Client: The target is a bacterial metal-sulfur cluster assembly factor, with this sequence: MVDKEKVITALRDVYDPEIGVNVVDLGLIKELKIDNDNVTVDMVLTIPGCPLREYMISQVRETVESVEGVKSVTVNLLDDVWSW

The starting minibinder is: SPNSPEGRREREIRMIMEMIRRKERILRKLRRELAEVRSSPDAGSREGRREMRMLRYFIRALIVRIRRLRRRLARAQA

Co-folded model of the target and the binder:
Amino acid sequence: MVDKEKVITALRDVYDPEIGVNVVDLGLIKELKIDNDNVTVDMVLTIPGCPLREYMISQVRETVESVEGVKSVTVNLLDDVWSW
Amino acid sequence: SPNSPEGRREREIRMIMEMIRRKERILRKLRRELAEVRSSPDAGSREGRREMRMLRYFIRALIVRIRRLRRRLARAQA
């Protein structure tokens, strides 16, 4: 069973390249769903059309994939304006 | 040519300037939000004080990054 708190803790190591604060503290992670060993992350970026969009998605995916028990990760970028 | 030393330097300068412009846009947004919280009836509440602390933290972090980029830009232009 994947531990949600371990996923959140791991995501504190992923930093927004615009502000330099981790994605959890900035409120960029909007929802985290765990279904057995499958993790879905719903997130926003600090600005729409960020040129580092793909980098951010890959950093989040790789970080969550490294957590014990995780077998698949889906990262959804929401259309919402960043709001903490 | 774009692959010459001068062309690579020019591309780096443009890239750094774009990074600064994006961050300055975010900084203006955060400063407006901070001003709005300060002027609200709830500014003195626990929630209002927490909101202002978080906004100031984000603003400070962003200012540090802009300063680093401006130093990098100055080096690239020298």

Consultant: Every structure and outcome here is a model's prediction, untested by experiment.

Client: Is L30M+F58W+L62W an upgrade on the starting design, our reference?

Consultant: No, a large predicted downgrade. In the reference, binder Leu30 lies against target Trp82 and Trp84, Phe58 against Val21, Leu26 and Trp84, and Leu62 against Ile19. The mutant has no reliable placement, so its contacts are unknown. Two bulky tryptophans may crowd this hydrophobic patch.

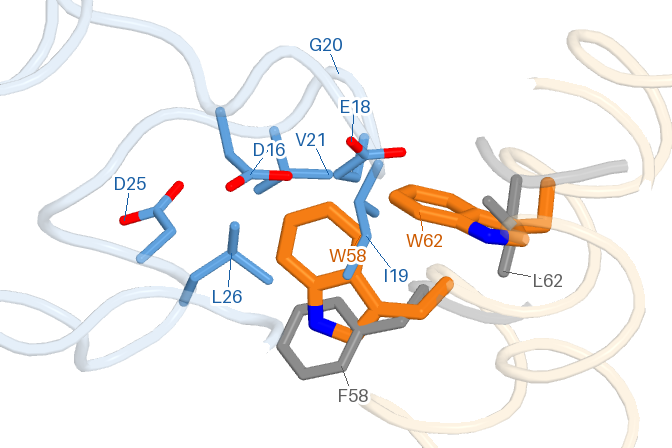
F58W and L62W overlaid on the reference pose near target Ile19, Val21 and Leu26, with old side chains gray, new ones orange and target residues blue. Only one of the repeated predictions is pictured each time, with dashes for its possible hydrogen bonds; the description keeps to bonds found in a majority of the models.

Client: What's the likely effect of K23H+R25L+R65V?

Consultant: Likely a large loss in binding, with no dependable pose. Binder Lys23 forms a salt bridge with target Glu18, and both it and Arg65 hydrogen-bond to the backbone of target Pro17. Histidine is shorter and mostly neutral, and valine's side chain cannot hydrogen-bond, so those links are probably lost. Binder Arg25 only grazes target Ile47.

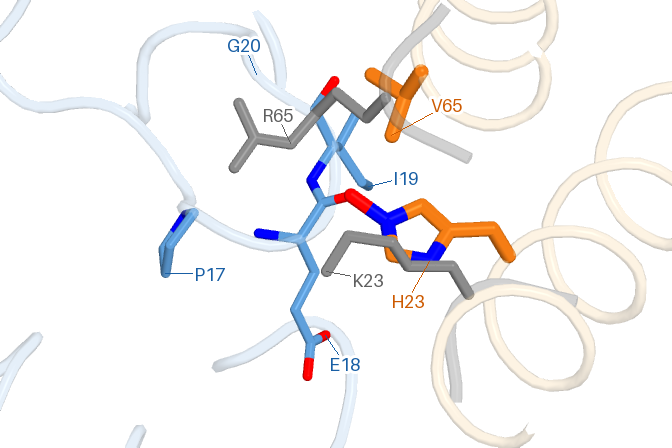
R65V and K23H beside target Pro17, Glu18, Ile19 and Gly20.

Client: Rank E18Q+R50Y+A61S against the reference: which binds more strongly?

Consultant: The reference, by a wide predicted margin; the mutant finds no convincing position. The binder's own Glu18 and Arg50 have no steady target contact, and its Ala61 just brushes target Ile19 and Val21. The contacts don't explain this result.

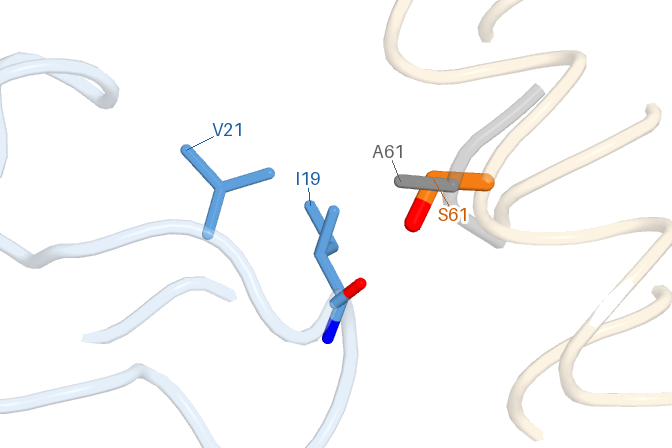
A61S overlaid on the reference pose near target Ile19 and Val21.

Client: Is K29R+L62M an upgrade?

Consultant: No, a steep predicted downgrade, leaving the pose uncertain. Binder Lys29 skims target Trp82, and arginine keeps its charge. Methionine keeps position 62 hydrophobic but is more flexible than leucine, so it may sit less snugly against target Ile19. Either substitution could be responsible.

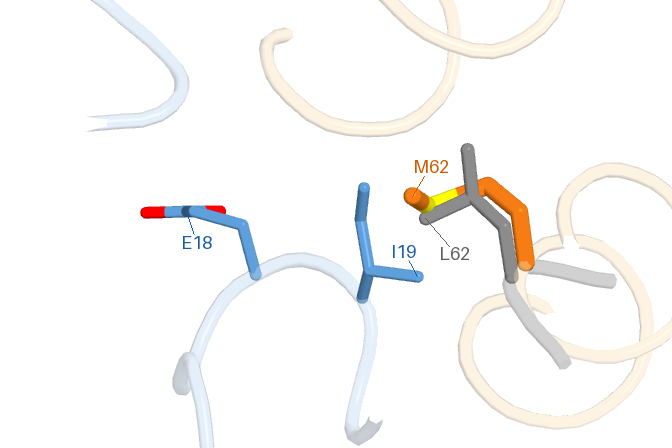
L62M overlaid on the reference pose near target Glu18 and Ile19.

Client: What's the likely effect of L30I+F58I+L62V?

Consultant: Likely a major loss in binding, with no trustworthy complex. All three binder positions stay hydrophobic, but the new side chains branch close to the backbone, and those at 58 and 62 are smaller. They may leave gaps against target Ile19, Val21, Leu26 and Trp84, suggesting that shape matters too.

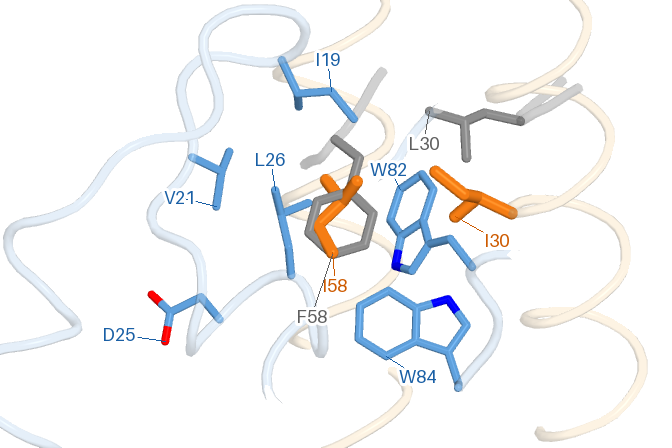
F58I and L30I near target Val21, Leu26, Trp82 and Trp84.

Client: Which binds more strongly, K23Y+Y57F+A61L or the reference?

Consultant: The reference is predicted to be far stronger, and the mutant's placement is unresolved. Tyrosine cannot replace binder Lys23's salt bridge to target Glu18. Binder Tyr57, resting on target Val21, loses only its hydroxyl, while leucine at 61 may be too big for the space beside target Ile19 and Val21.

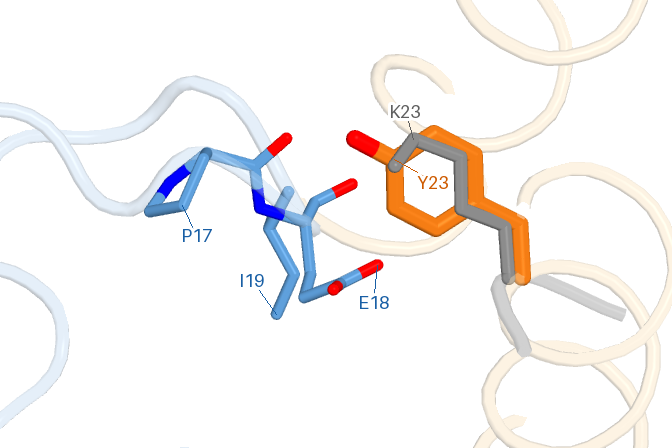
K23Y overlaid on the reference pose near target Pro17, Glu18 and Ile19.

Client: Is E33W+E51K+A61S an upgrade?

Consultant: Yes, a large predicted upgrade, and it becomes the reference. Binder Glu33, on the first helix, touches only target Trp84; Trp33 spreads across Trp82, Ser83 and Trp84, a plausible match of aromatic surfaces. On the second helix, Lys51 lies against target Trp84 in place of Glu51's hydrogen bond, and Ser61 adds a hydrogen bond to the backbone of target Ile19.

Neighbors adjust too. Binder Met54 gains contact with target Trp84 while Leu30 loses it. Binder Arg65 moves its backbone hydrogen bond from target Pro17 to Ile19, and Lys23 gives up its bond to Pro17. No single substitution can take the credit, and A61S also appears in the much weaker predicted E18Q+R50Y+A61S.

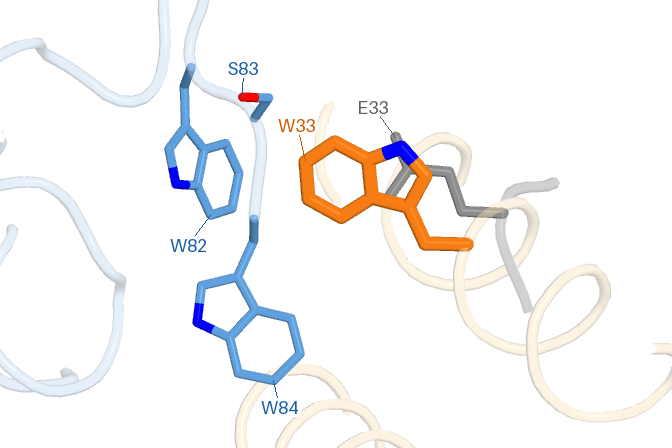
E33W beside target Trp82, Ser83 and Trp84.

Client: What's the likely effect of I26N+K51A+F58M?

Consultant: Likely a heavy loss in binding, with no settled pose. Binder Ile26 nestles among target Glu18, Ile19 and Ile47, a largely nonpolar spot that probably suits asparagine poorly. Alanine lacks binder Lys51's reach toward target Trp84, and methionine removes the ring that Phe58 sets against target Val21, Asp25, Leu26 and Trp84.

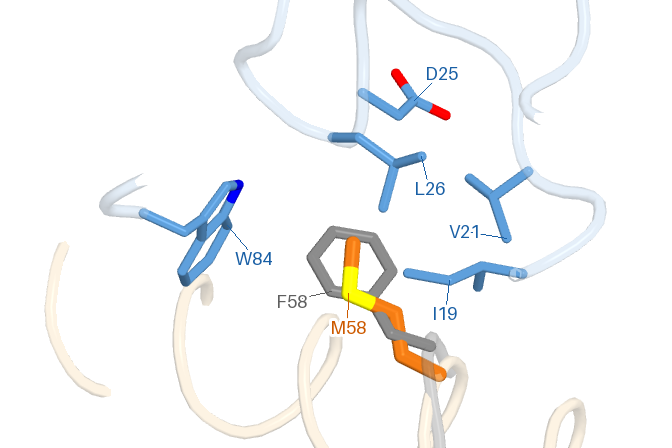
F58M overlaid on the reference pose near target Val21, Asp25, Leu26 and Trp84.

Client: Rank K23S+F58Y+L62E against the reference.

Consultant: The reference is expected to bind much more strongly; the mutant cannot be placed with confidence. Serine removes the positive charge facing target Glu18, and glutamate puts a negative charge where binder Leu62 meets nonpolar target Ile19. Tyrosine at 58 adds a hydroxyl that the patch may not accommodate.

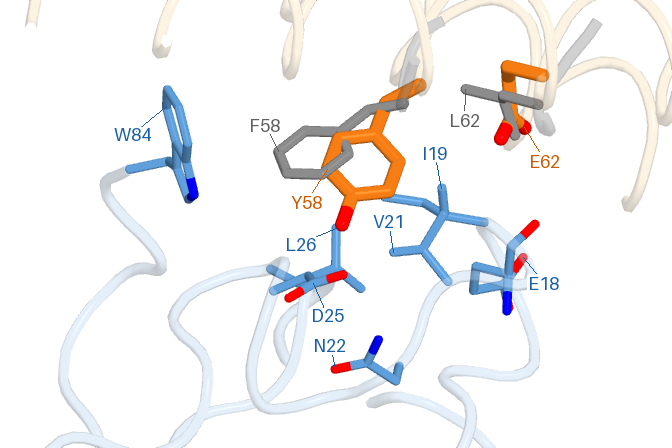
F58Y and L62E overlaid on the reference pose near target Ile19, Val21, Asp25 and Leu26.

Client: Is L30M+R50M+Y57V an upgrade?

Consultant: No, a severe predicted downgrade, without a credible pose. Binder Leu30 rests against target Trp82 and Tyr57 against Val21, while Arg50 hardly reaches Trp84. Valine may be too short to stand in for the tyrosine ring. L30M now features in two losing mutants, though never alone.

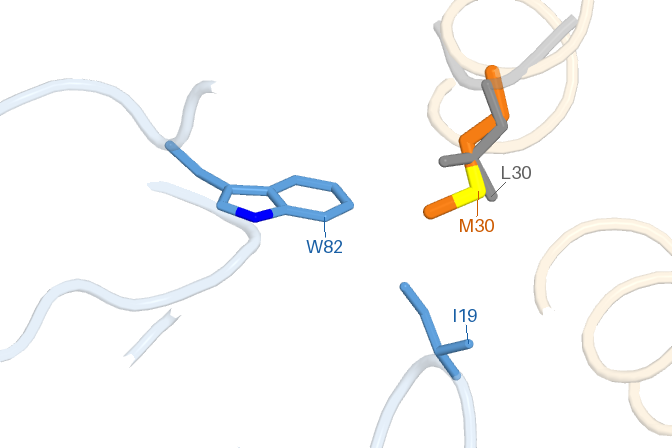
L30M overlaid on the reference pose near target Ile19 and Trp82.

Client: What's the likely effect of I26V+K29M+F58E?

Consultant: Likely a large loss in binding, and the model finds no clear arrangement. Valine trims binder Ile26 where it meets target Ile19 and Ile47, and methionine replaces Lys29, which now lies along target Trp82. F58E is the most suspicious chemically, putting an acid among hydrophobic residues and near target Asp25.

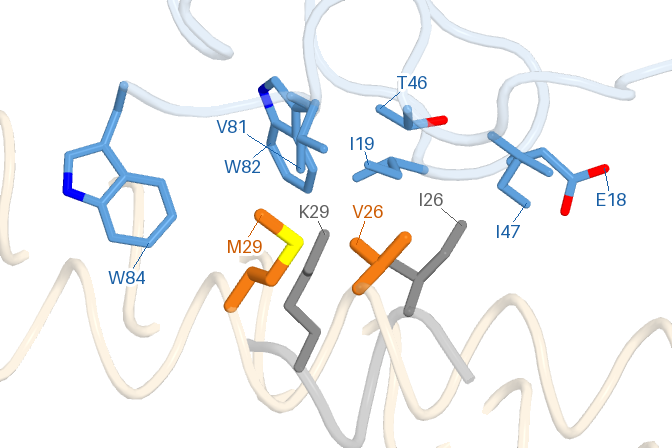
I26V and K29M near target Glu18, Ile19, Ile47 and Trp82.

Client: Which is stronger, K23M+K29L+K51L or the reference?

Consultant: The reference, by a long way in the predictions, with the mutant's position left in doubt. These binder lysines meet target Glu18, Trp82 and Trp84, respectively. Neutral replacements cannot form the salt bridge, and they also give up any attraction between a positive charge and a tryptophan ring.

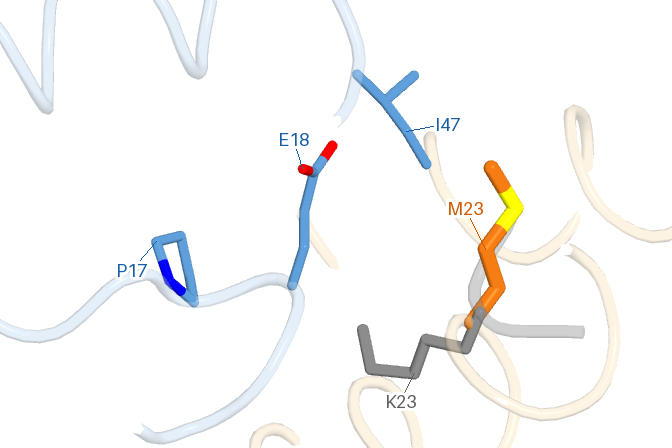
K23M near target Pro17, Glu18 and Ile47.

Client: Is L55F+F58L an upgrade?

Consultant: No, a big predicted downgrade, with no reliable binding mode. Binder Leu55 and Phe58 both touch target Trp84, and this mutant swaps their side chains. The composition is unchanged, so the ring's location seems to matter, perhaps because from 58 it also reaches target Val21, Asp25 and Leu26.

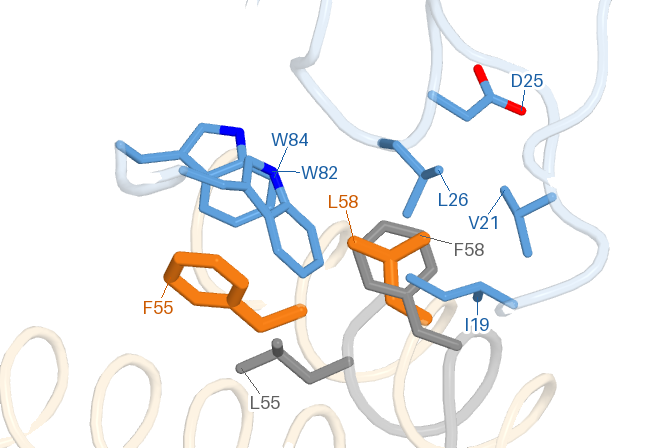
F58L and L55F near target Val21, Leu26, Trp82 and Trp84.

Client: What's the likely effect of R22E+Y57F+F58Y?

Consultant: Likely a sharp loss in binding, with the pose undetermined. Binder Arg22 forms a salt bridge with target Glu18 and leans on Ile47 and Pro51; glutamate would turn that attraction into repulsion. The other substitutions move a hydroxyl between binder rings flanking target Val21, and their share is unclear.

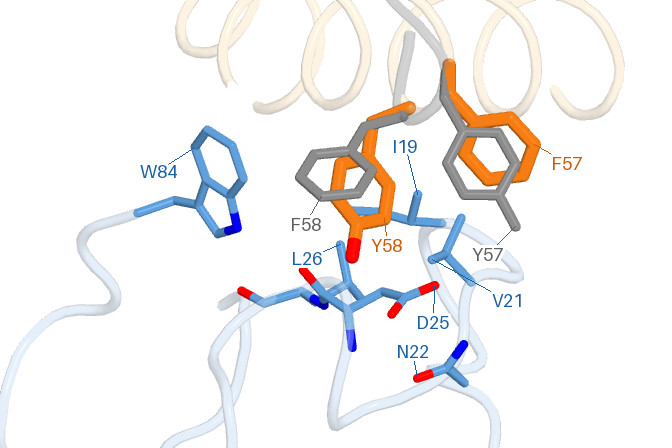
F58Y and Y57F overlaid on the reference pose near target Val21, Asp25, Leu26 and Trp84.

Client: Rank R25I+I66L against the reference.

Consultant: The mutant appears stronger in the predictions, a plain gain, and becomes the reference. Binder Arg25 only grazes target Ile47, whereas Ile25 settles against it, plausibly extending the hydrophobic contact beside Ile26. Binder position 66 has no steady target contact before or after, but leucine favors helices and could help indirectly.

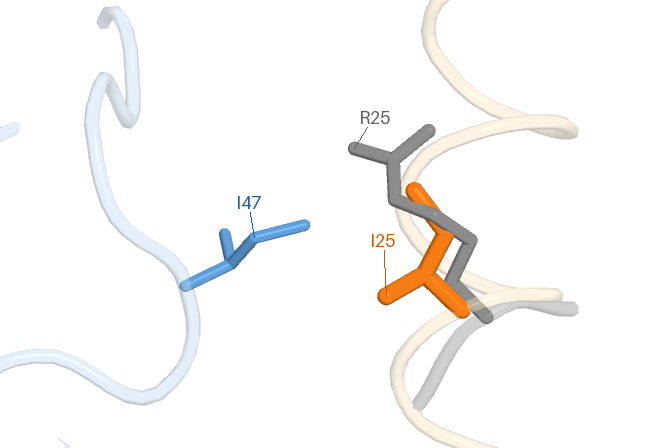
R25I beside target Ile47.

Client: Is W33T+S61Y+R65I an upgrade?

Consultant: No, a large predicted downgrade, with no convincing fit. Threonine cannot cover target Trp82, Ser83 and Trp84 as binder Trp33 does. Binder Ser61 and Arg65 both hydrogen-bond to the backbone of target Ile19; tyrosine is probably too bulky to keep its bond, and isoleucine's side chain cannot make one.

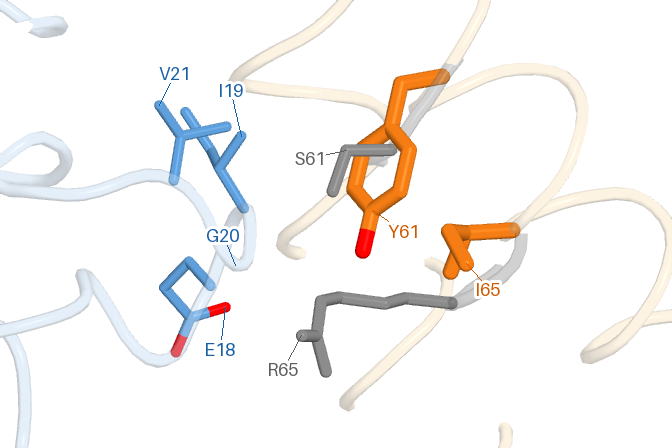
S61Y and R65I near target Glu18, Ile19, Gly20 and Val21.

Client: What's the likely effect of L30E+S61G?

Consultant: Likely a major loss in binding, with no well-defined complex. Glutamate puts a charge where binder Leu30 makes nonpolar contact with target Trp82. Glycine removes the hydroxyl that binder Ser61 offers the backbone of target Ile19, and may also loosen the helix.

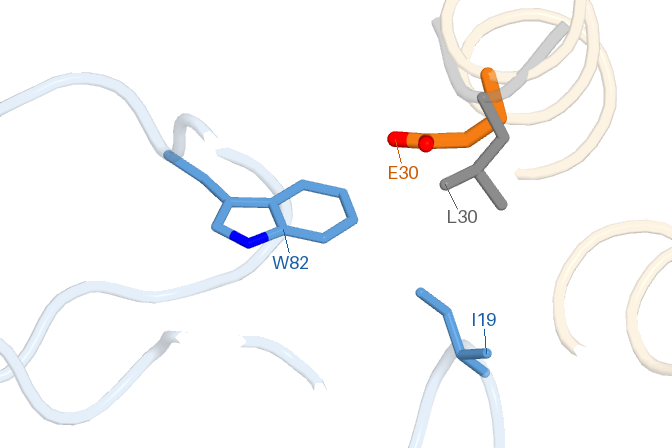
L30E overlaid on the reference pose near target Ile19 and Trp82.

Client: Which binds more strongly, R11A+R46A+R50Y or the reference?

Consultant: The mutant is predicted to be plainly stronger and becomes the reference. Binder Tyr50 lies against target Trp84, which Arg50 scarcely reaches. Binder positions 11 and 46 have no steady target contact either way, though alanines could steady the helices or ease charge repulsion. R50Y also appears in the losing E18Q+R50Y+A61S, so any benefit may depend on its surroundings.

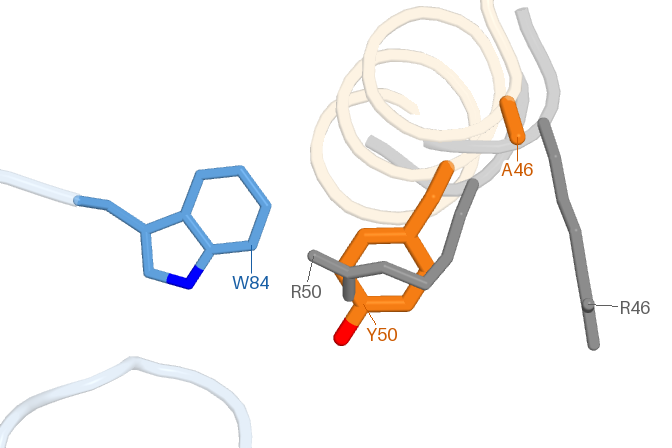
R50Y and R46A, shown with target Trp84.

Client: Which design is best overall?

Consultant: This latest reference, which carries R11A+R25I+E33W+R46A+R50Y+E51K+A61S+I66L. It has a confidently modelled interface and is predicted to bind far better than the start: SPNSPEGRREAEIRMIMEMIRRKEIILRKLRRWLAEVRSSPDAGSAEGRYKMRMLRYFIRSLIVRLRRLRRRLARAQA

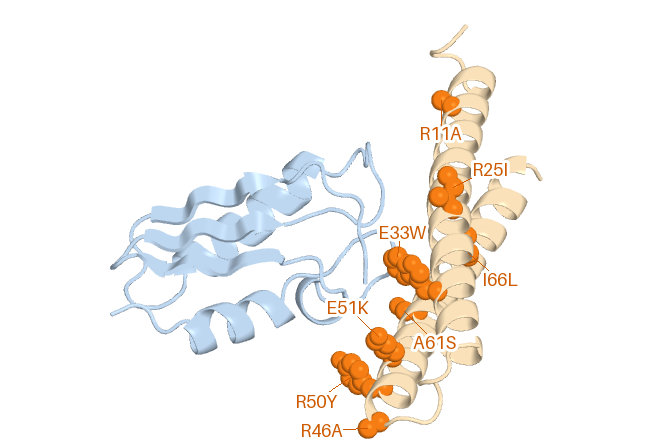
The final complex, with the target pale blue, the binder pale orange and side chains that differ from the start as orange spheres.

Client: What does this target want from a binder?

Consultant: The predictions favor broad coverage of target Trp82 and Trp84. On the binder, that means aromatic rings at 33 and 50, hydrophobic Leu30, Met54 and Leu55, and long lysines at 29 and 51. They favor phenylalanine at binder 58, spanning target Val21, Asp25, Leu26 and Trp84, with Tyr57 beside it.

Around target Ile19 and Ile47, they favor aliphatic side chains: binder Ile25, Ile26 and Leu62. Target Glu18 pairs with positive charges at binder 22 and 23, while the backbone of target Ile19 takes hydrogen bonds from a small serine at binder 61 and an arginine at 65.

They disfavor acids at binder 22, 30, 58 and 62, bulk at 61, and losing the charge at 23. Every mutant that changes binder Phe58 or Leu62 fares far worse in the predictions, even with similar side chains. Because substitutions always come in combination, each of these preferences remains an inference.